# Mutating a minibinder against RNA 2',3'-cyclic phosphodiesterase

The target is an RNA 2',3'-cyclic phosphodiesterase from the Bacteroidota/Chlorobiota group.

Target sequence: MIRLFTAVQLPDHIREAIPIPDSSGIKTVSEENLHITLRYLGEIRRERVQELRNALRTVSFNPFAATAAGTGCFPNRRNPAVLWVGVEPAGQIEALFYRIEDALNPLGYGPEKRRFHPHITVARPRPRAKKAAIDFLDQYSDFSAGEFAIDEFVLYESILRREGPEYRMVEVYGGG

Starting binder sequence: EEFFMPREEMKEFFRDELAEARRELREALRRGASIEEVLMLINEIISYQALHREYEREYRRRNR

Here is the predicted structure of the unmutated complex.
């Protein structure tokens, strides 16, 4: 089994600008691991990886601009288990997400029933750090970074390490 | 608006967080950590399990 997801890489100047909480009990995402998550695939049989890659190669899209803006959490402020920075405008990145879903649907990876919300995960607070997590969300609720281009997406393998996840690029897919 | 992780992402999140929390508890027990540290780690595992159950319940209610 191999853990897979699709994502957009962030340029260095955006990664450097993303606010990261600095509080005990909040695990942070390292700067090099910051990304915009697209379709999350989960645990996949290794013999199916090549068919996924072939399907993703059929995805086409026109490059577009986006901004990292605002903060939020999953599932809610009562239980802020994941902290994220938003991505605006949502329309074109949502369109890319649905094209990926359409390419993967014939392989049995049916569409996600929940609405897609573009986001950049920045931290995973422990339950004891709820107050600090809420403070972070409020402190940076008006955050906005500069505009950047989205002209490719990546298939990543996620490998759980003691120090946190390691992401390995499996393949890059260009727009255009 | 309240935002929910996709179900596969949620399952992997709780699997990873629980696995890490359990590993930390085992490590703390091996090195003879204080009762306060051990209880904190146990309470965090319980909190993740409760949150996972709440998330699954809300998922089923909203996406029938």
């Amino acid at each position: 089994m191999i853990r897979l997801f699709t994502a957009v890489q962030l340029p260095d100047h955006i990664r450097e600008a993303i606010p990261i909480p600095d509080s005990s009990g909040i695990k942070t995402v390292s700067e090099e691991n910051l990304h915009i998550t697209l379709r999350y695939l989960g645990e996949i049989r290794r013999e199916r990886v090549q068919e996924l890659r072939n399907a993703l190669r059929t995805v086409s899209f026109n490059p577009f601009a986006a901004t990292a803006a605002g903060t939020g959490c999953f599932p809610n402020r009562r239980n802020p288990a994941v902290l994220w920075v938003g991505v605006e405008p949502a329309g074109q990145i949502e369109a890319l997400f649905y094209r990926i879903e359409d390419a993967l649907n014939p392989l049995g990876y049916g569409p996600e029933k929940r609405r897609f919300h573009p986001h950049i995960t920045v931290a995973r607070p422990r339950p004891r750090a709820k107050k600090a997590a809420i403070d972070f969300l409020d402190q940076y609720s008006d955050f906005s970074a500069g505009e950047f281009a989205i002209d490719e997406f990546v298939l990543y393998e996620s490998i759980l390490r003691r120090e946190g996840p390691e992401y390995r690029m499996v393949e890059v897919y260009g727009g255009g | 608006e309240e935002f929910f992780m996709p179900r596969e992402e949620m399952k992997e999140f709780f699997r990873d967080e629980l696995a890490e929390a359990r590993r930390e508890l085992r490590e703390a027990l091996r090195r003879g950590a204080s009762i306060e540290e051990v209880l904190m780690l146990i309470n965090e595992i319980i909190s993740y399990q409760a949150l996972h159950r709440e998330y699954e319940r809300e998922y089923r209610r909203r996406n029938r």

All structures and binding effects here come from computer models, and none has been measured.

## 1. Glu24Tyr

The binder bearing Glu24Tyr is predicted to hold the target about as well as its parent, the starting design. Glu24, on the binder's first helix, forms a salt bridge with target Arg126, which tyrosine only grazes. That bridge seems dispensable, or is offset by a new hydrogen bond from binder Tyr59 to target Glu112. The parent stays.

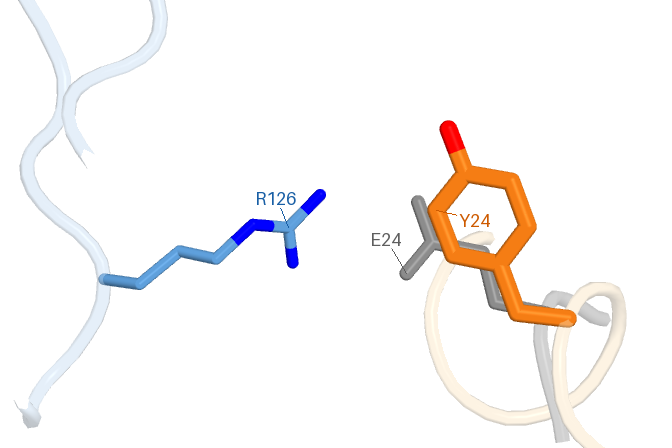
Glu24Tyr beside target Arg126, with the old side chain gray, the new one orange and the target blue. Here and below, any dashes link polar atoms that lie close in one sampled model; the description keeps to bonds found in a majority of the models.

## 2. Met5Trp and Leu51Phe

If Met5Trp and Leu51Phe are introduced, the computed verdict for binding is essentially no change. In the binder's N-terminal loop, Met5 rests against target Phe74, and tryptophan also reaches Pro75, Ala81 and Val82. On the second helix, phenylalanine keeps leucine's contact with target Asn79. The wider coverage brings no evident reward, and neither mutation is kept.

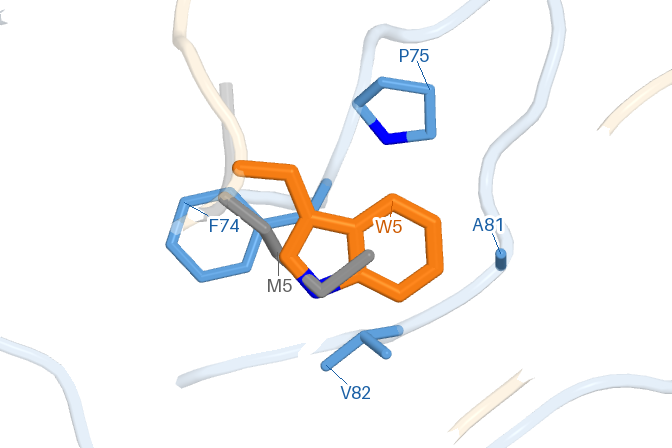
Met5Trp with target Phe74, Pro75, Ala81 and Val82.

## 3. Glu44Asp and Leu51Ile

In silico, Glu44Asp with Leu51Ile should leave affinity about where it is. The shorter acid on the second helix still makes salt bridges to target Arg126 and Arg128, and isoleucine still meets target Asn79. Side-chain length appears negotiable at position 44 while the charge remains. The parent is unchanged.

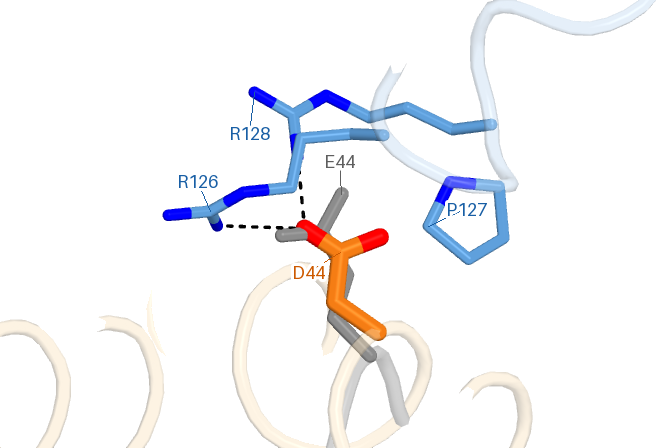
Glu44Asp with target Arg126, Pro127 and Arg128.

## 4. Glu17Arg

If the binder takes on Glu17Arg, its engagement with the target is expected to suffer. Glutamate pairs with target Lys27, whereas arginine puts a positive charge near both Lys27 and Arg124. Trading attraction for repulsion probably explains the loss, despite new contacts from binder Met10 and Tyr55 to target Phe74. The mutant is dropped.

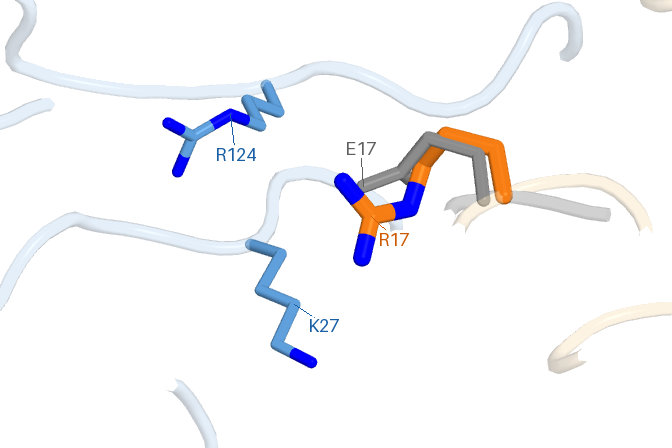
Glu17Arg with target Lys27 and Arg124.

## 5. Glu20Ala and Tyr59Phe

Glu20Ala with Tyr59Phe has little effect on predicted binding. Alanine gives up salt bridges to target Lys27 and Arg126, and phenylalanine loses tyrosine's contact with target Arg114. Interactions can look valuable in a structure yet apparently contribute little. Neither mutation is carried forward.

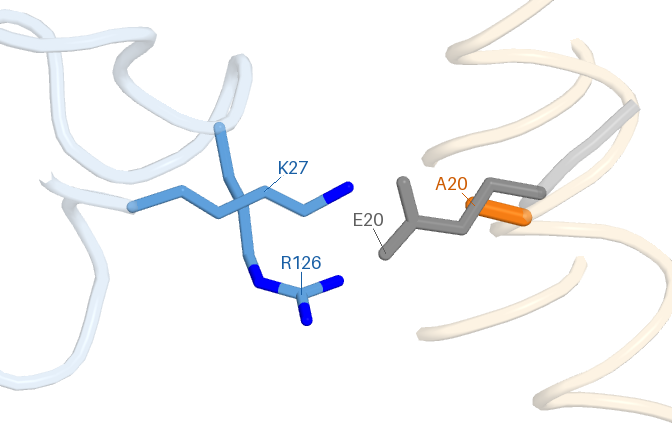
Glu20Ala with target Lys27 and Arg126.

## 6. Glu12Lys and Glu44Lys

What Glu12Lys and Glu44Lys produce is far weaker predicted binding. In the parent, Glu12 pairs with target Arg3 and hydrogen-bonds to Tyr40, while Glu44 pairs with target Arg126 and Arg128. The mutant cannot be placed reliably on the target, so its contacts are unknown. Repulsion from those arginines is plausible, but the blame cannot be divided between the lysines. Both are discarded.

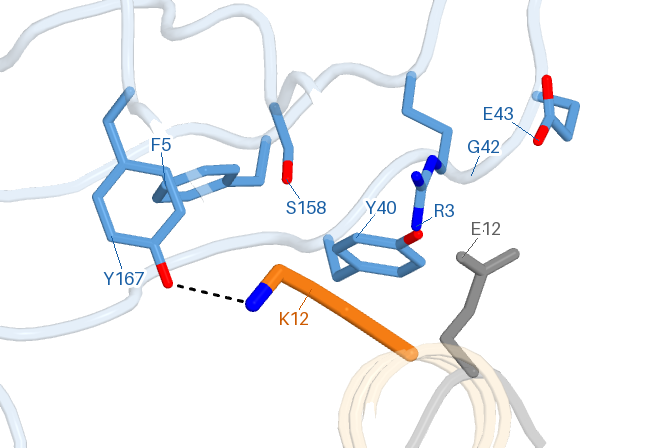
Glu12Lys with target residues including Arg3, Tyr40 and Glu43.

## 7. Asp16Glu

The binder bearing Asp16Glu is predicted to stick to the target better than the parent. Aspartate forms a salt bridge with target Arg3, while glutamate, one methylene longer, pairs with Arg124 instead. Binder Glu17 also settles against that arginine, and binder Glu9 and Tyr59 gain hydrogen bonds to target His119 and Glu112, respectively. The extra reach may seat the first helix more favorably. This mutant becomes the parent.

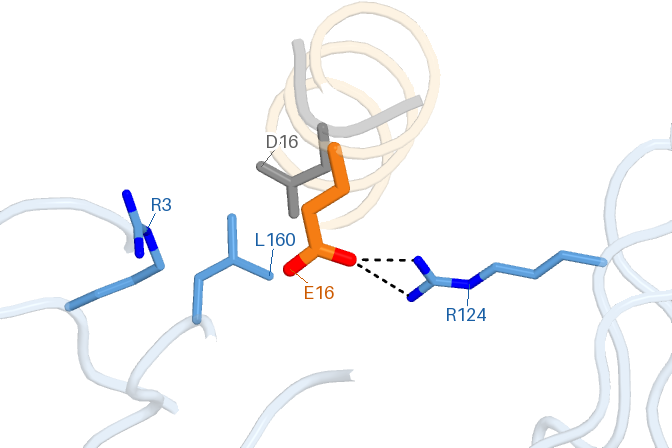
Asp16Glu with target Arg3, Arg124 and Leu160.

## 8. Glu9Asp

If Glu9Asp is introduced, the modelled result is impaired binding. Both acids lie against target Tyr40, but aspartate loses the hydrogen bond to target His119. Backbone hydrogen bonds from binder Arg7 and Glu58 disappear too. Since the charge is the same, shorter reach is the likely cause. The parent keeps Glu9.

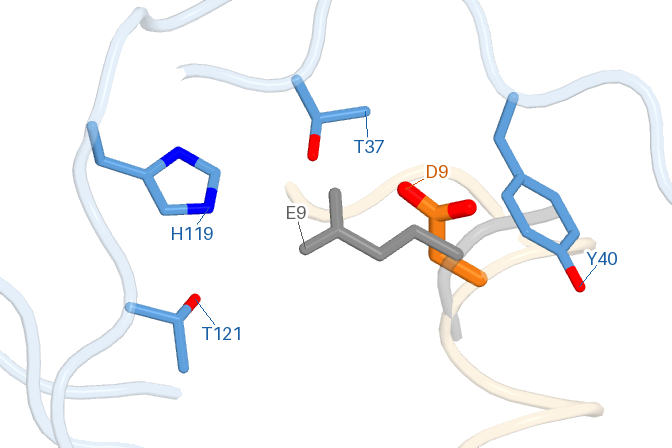
Glu9Asp with target Thr37, Tyr40, His119 and Thr121.

## 9. Glu8Ser and Arg15Tyr

In silico, Glu8Ser with Arg15Tyr should lower affinity. Serine exchanges glutamate's contacts with target Tyr40 and Leu41 for a hydrogen bond to target Glu112, which binder Tyr59 no longer touches. Tyrosine at position 15 removes a positive charge near target Arg3, a change that looks helpful. The contacts do not settle which mutation is responsible, and both are dropped.

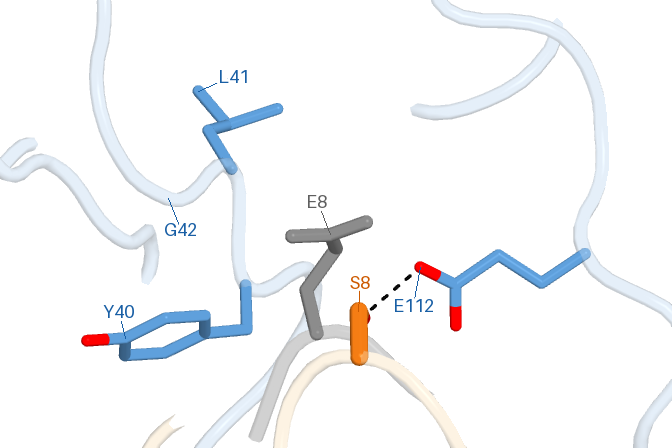
Glu8Ser with target Tyr40, Leu41, Gly42 and Glu112.

## 10. Glu2Ile and Phe3Asn

If the binder takes on Glu2Ile and Phe3Asn, its engagement is expected to be preserved. Position 2 shifts from target Asn76 to Pro75. Asparagine at position 3 keeps contact with target Phe74 and loses Trp84 and His117, while its backbone hydrogen-bonds to that of target Pro75. Gains and losses may cancel, and the parent stays.

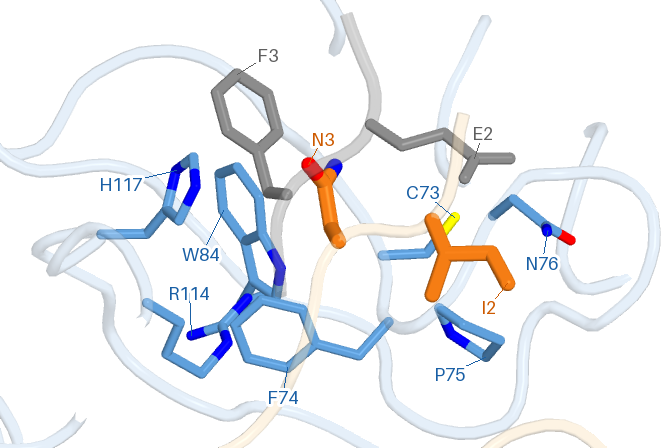
Phe3Asn and Glu2Ile with target residues including Phe74, Pro75, Asn76, Trp84 and His117.

## 11. Glu20Lys and Tyr59Phe

Glu20Lys with Tyr59Phe weakens predicted binding. Lysine forfeits the salt bridges to target Lys27 and Arg126 and sits near the positive Arg124. Phenylalanine, lacking a hydroxyl, loses the hydrogen bonds to target Glu112 and the Lys113 backbone. The tolerance of alanine in mutant 5 points toward repulsion as the cause, but Tyr59 is more engaged in this parent, so either mutation could matter. Neither is kept.

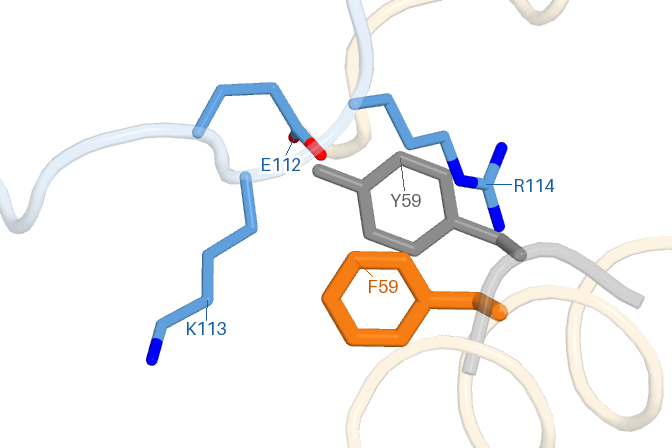
Tyr59Phe with target Glu112, Lys113 and Arg114.

## 12. Glu8Leu

What Glu8Leu produces in the model is essentially unaltered binding. Leucine stays against target Tyr40 but lets go of Leu41, while binder Phe3 and Phe4 change partners. Position 8 apparently does not need a charge. The parent is retained.

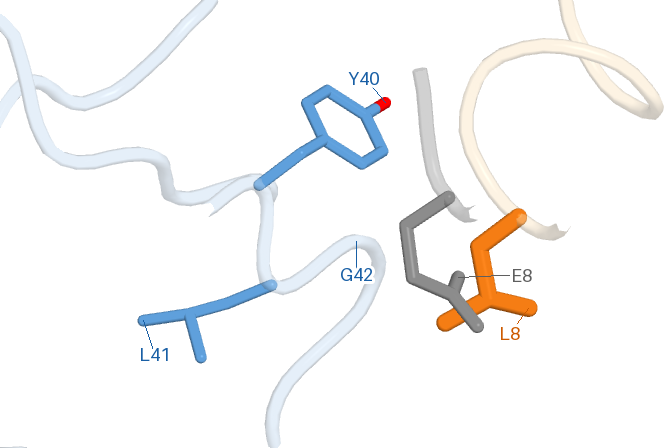
Glu8Leu with target Tyr40, Leu41 and Gly42.

## 13. Glu17Gln and Glu24Gly

The binder bearing Glu17Gln and Glu24Gly is predicted to grip the target less well than the parent. Glutamine replaces salt bridges to target Lys27 and Arg124 with a hydrogen bond to Lys27, and glycine abandons target Arg126. Mutants 1 and 4 suggest that position 17 is the more sensitive, although glycine could also destabilize the helix. The pair is set aside.

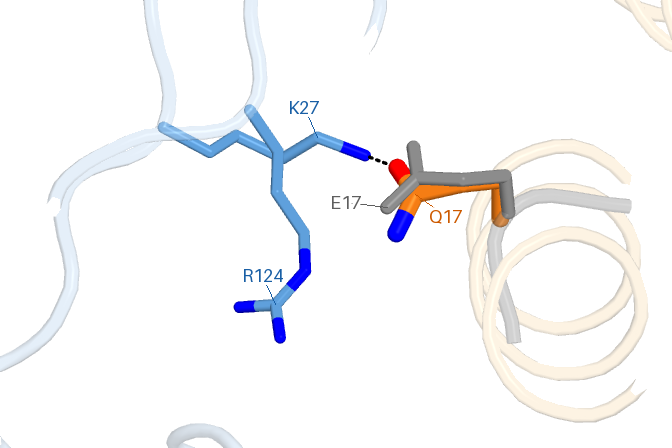
Glu17Gln with target Lys27 and Arg124.

## 14. Glu9Tyr and Tyr55Met

If Glu9Tyr and Tyr55Met are introduced, the computed verdict is improved binding. Tyr9 keeps the contact with target Tyr40 and hydrogen-bonds to Arg124 in place of His119. Met55 lies against target Pro75, as tyrosine does in the parent, and binder Glu16 adds a salt bridge to target Arg3. Together with mutant 8, this suggests that position 9 values reach over charge, though Met55 may share the credit. This mutant becomes the parent.

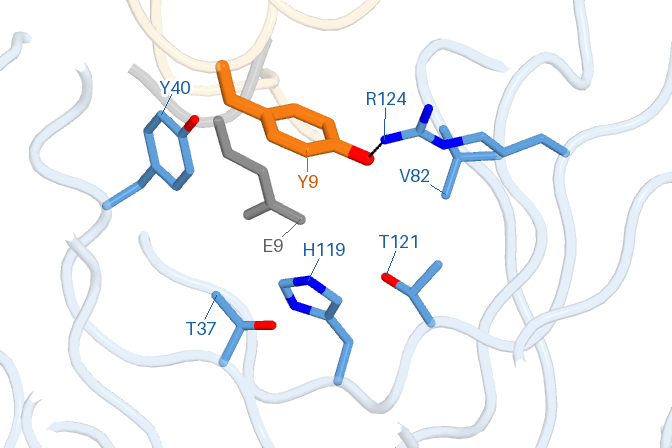
Glu9Tyr with target residues including Tyr40, His119 and Arg124.

## 15. Glu1Met and Phe4Gln

In silico, Glu1Met with Phe4Gln should not appreciably alter affinity. Neither residue at position 1 makes a lasting contact here. Phe4 only brushes target Phe74 and Arg114, whereas glutamine leans on Arg114 and hydrogen-bonds to it through its own backbone. The binder's N-terminus seems permissive, and the parent stays.

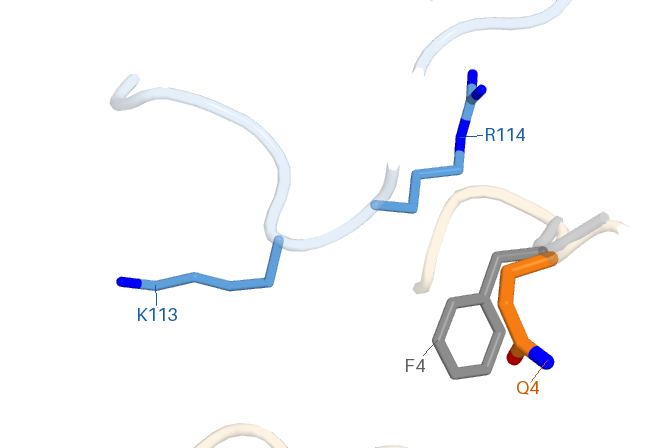
Phe4Gln with target Lys113 and Arg114.

## 16. Glu2Ile and Glu44Ala

If the binder takes on Glu2Ile and Glu44Ala, its engagement is expected to be severely impaired. Glu44 lies along target Arg126, Pro127 and Arg128, pairing with the arginines and hydrogen-bonding to the Arg128 backbone. Alanine retains only a faint touch on Pro127. Isoleucine moves from target Asn76 to Pro75, just as in the tolerated mutant 10, so losing Glu44 is the likelier cause. Both mutations are rejected.

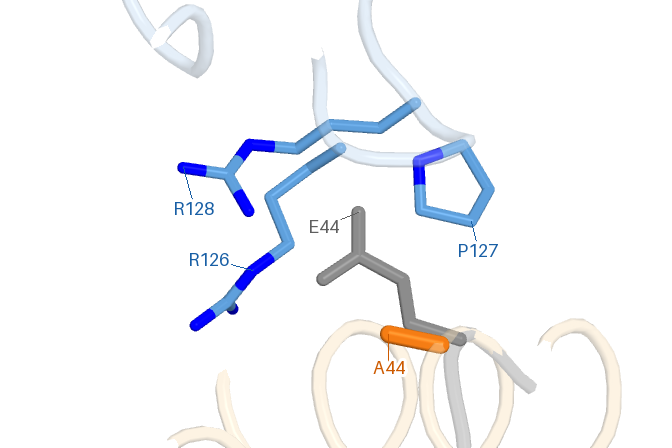
Glu44Ala with target Arg126, Pro127 and Arg128.

## 17. Glu12Asp and Ala21Val

Glu12Asp with Ala21Val improves predicted binding. Aspartate preserves the salt bridge to target Arg3 and the hydrogen bond to Tyr40, although it sits near the target's negative Glu43. Valine rests against target Arg126, which alanine scarcely reaches. That added packing may help, but binder Glu16 and Glu17 lose their bridges to target Arg124, so the contacts explain the gain only partly. Both mutations pass into the parent.

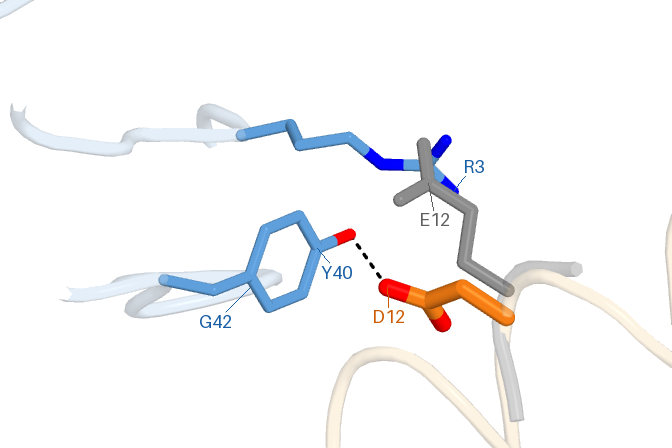
Glu12Asp with target Arg3, Tyr40 and Gly42.

## 18. Glu8Trp and Leu51Tyr

What Glu8Trp and Leu51Tyr produce is much weaker modelled binding. Tryptophan extends beyond target Tyr40 to Arg39 and Phe97, while tyrosine keeps leucine's contact with target Asn79 but loses Pro75. Earlier mutants tolerate leucine at position 8 and phenylalanine or isoleucine at 51, so the bulky indole or the added hydroxyl may fit poorly. The contacts alone do not explain so large a drop. The parent stays.

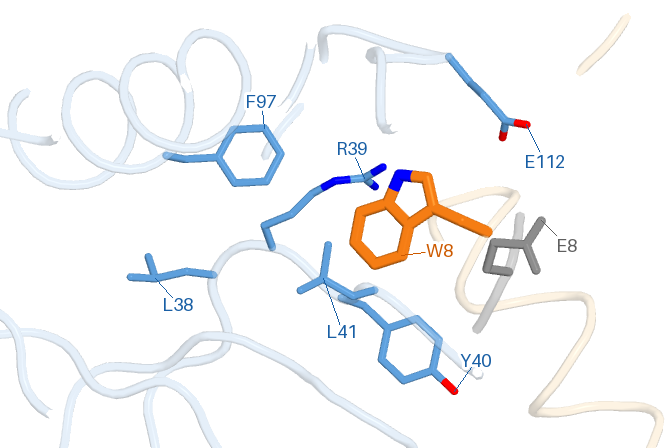
Glu8Trp with target residues including Arg39, Tyr40 and Phe97.

## The resulting binder

The best design is mutant 17, which carries Glu9Tyr, Glu12Asp, Asp16Glu, Ala21Val and Tyr55Met. It is predicted to bind far better than the starting design, and its interface is modelled with confidence.

Final sequence: EEFFMPREYMKDFFREELAEVRRELREALRRGASIEEVLMLINEIISYQALHREMEREYRRRNR

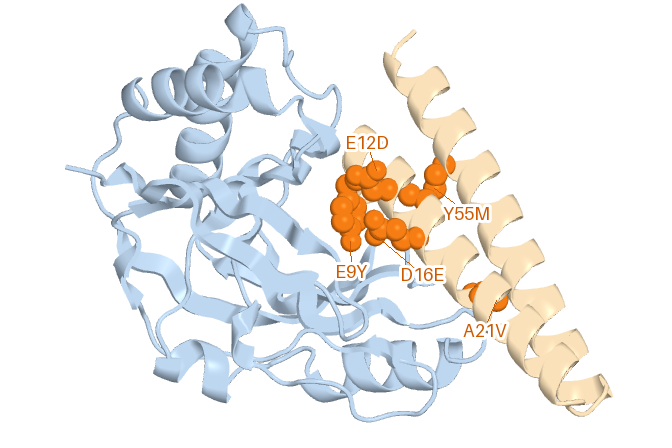
The final complex, with the target pale blue, the binder pale orange and side chains that differ from the start as orange spheres.

## What this target wants from a binder

The predictions favor acidic side chains facing the target's Arg3, Lys27, Arg124, Arg126 and Arg128. Binder position 44 appears central, accepting glutamate or aspartate. On the first helix, they favor glutamate at 17, glutamate over aspartate at 16, and an acid at 12. The acids at 20 and 24 seem more expendable.

Reach and packing appear to refine this charge match. Position 9 does best with a long hydrogen-bonding side chain beside target Tyr40. Binder Tyr9 is favored together with Met55, and Val21 together with Asp12, though neither pair is tested apart. Binder Phe13, Ser47 and Tyr48 sit against target Ala81, Val82 or Pro127, but their importance is untested. Positions 1 to 5 accept varied side chains without a predicted gain.

The predictions argue most directly against a positive charge at 17 and a shorter acid at 9. Paired mutations also warn against lysine at 12, 20 or 44, removing the acid at 17 or 44, and combining Ser8 with Tyr15 or Trp8 with Tyr51.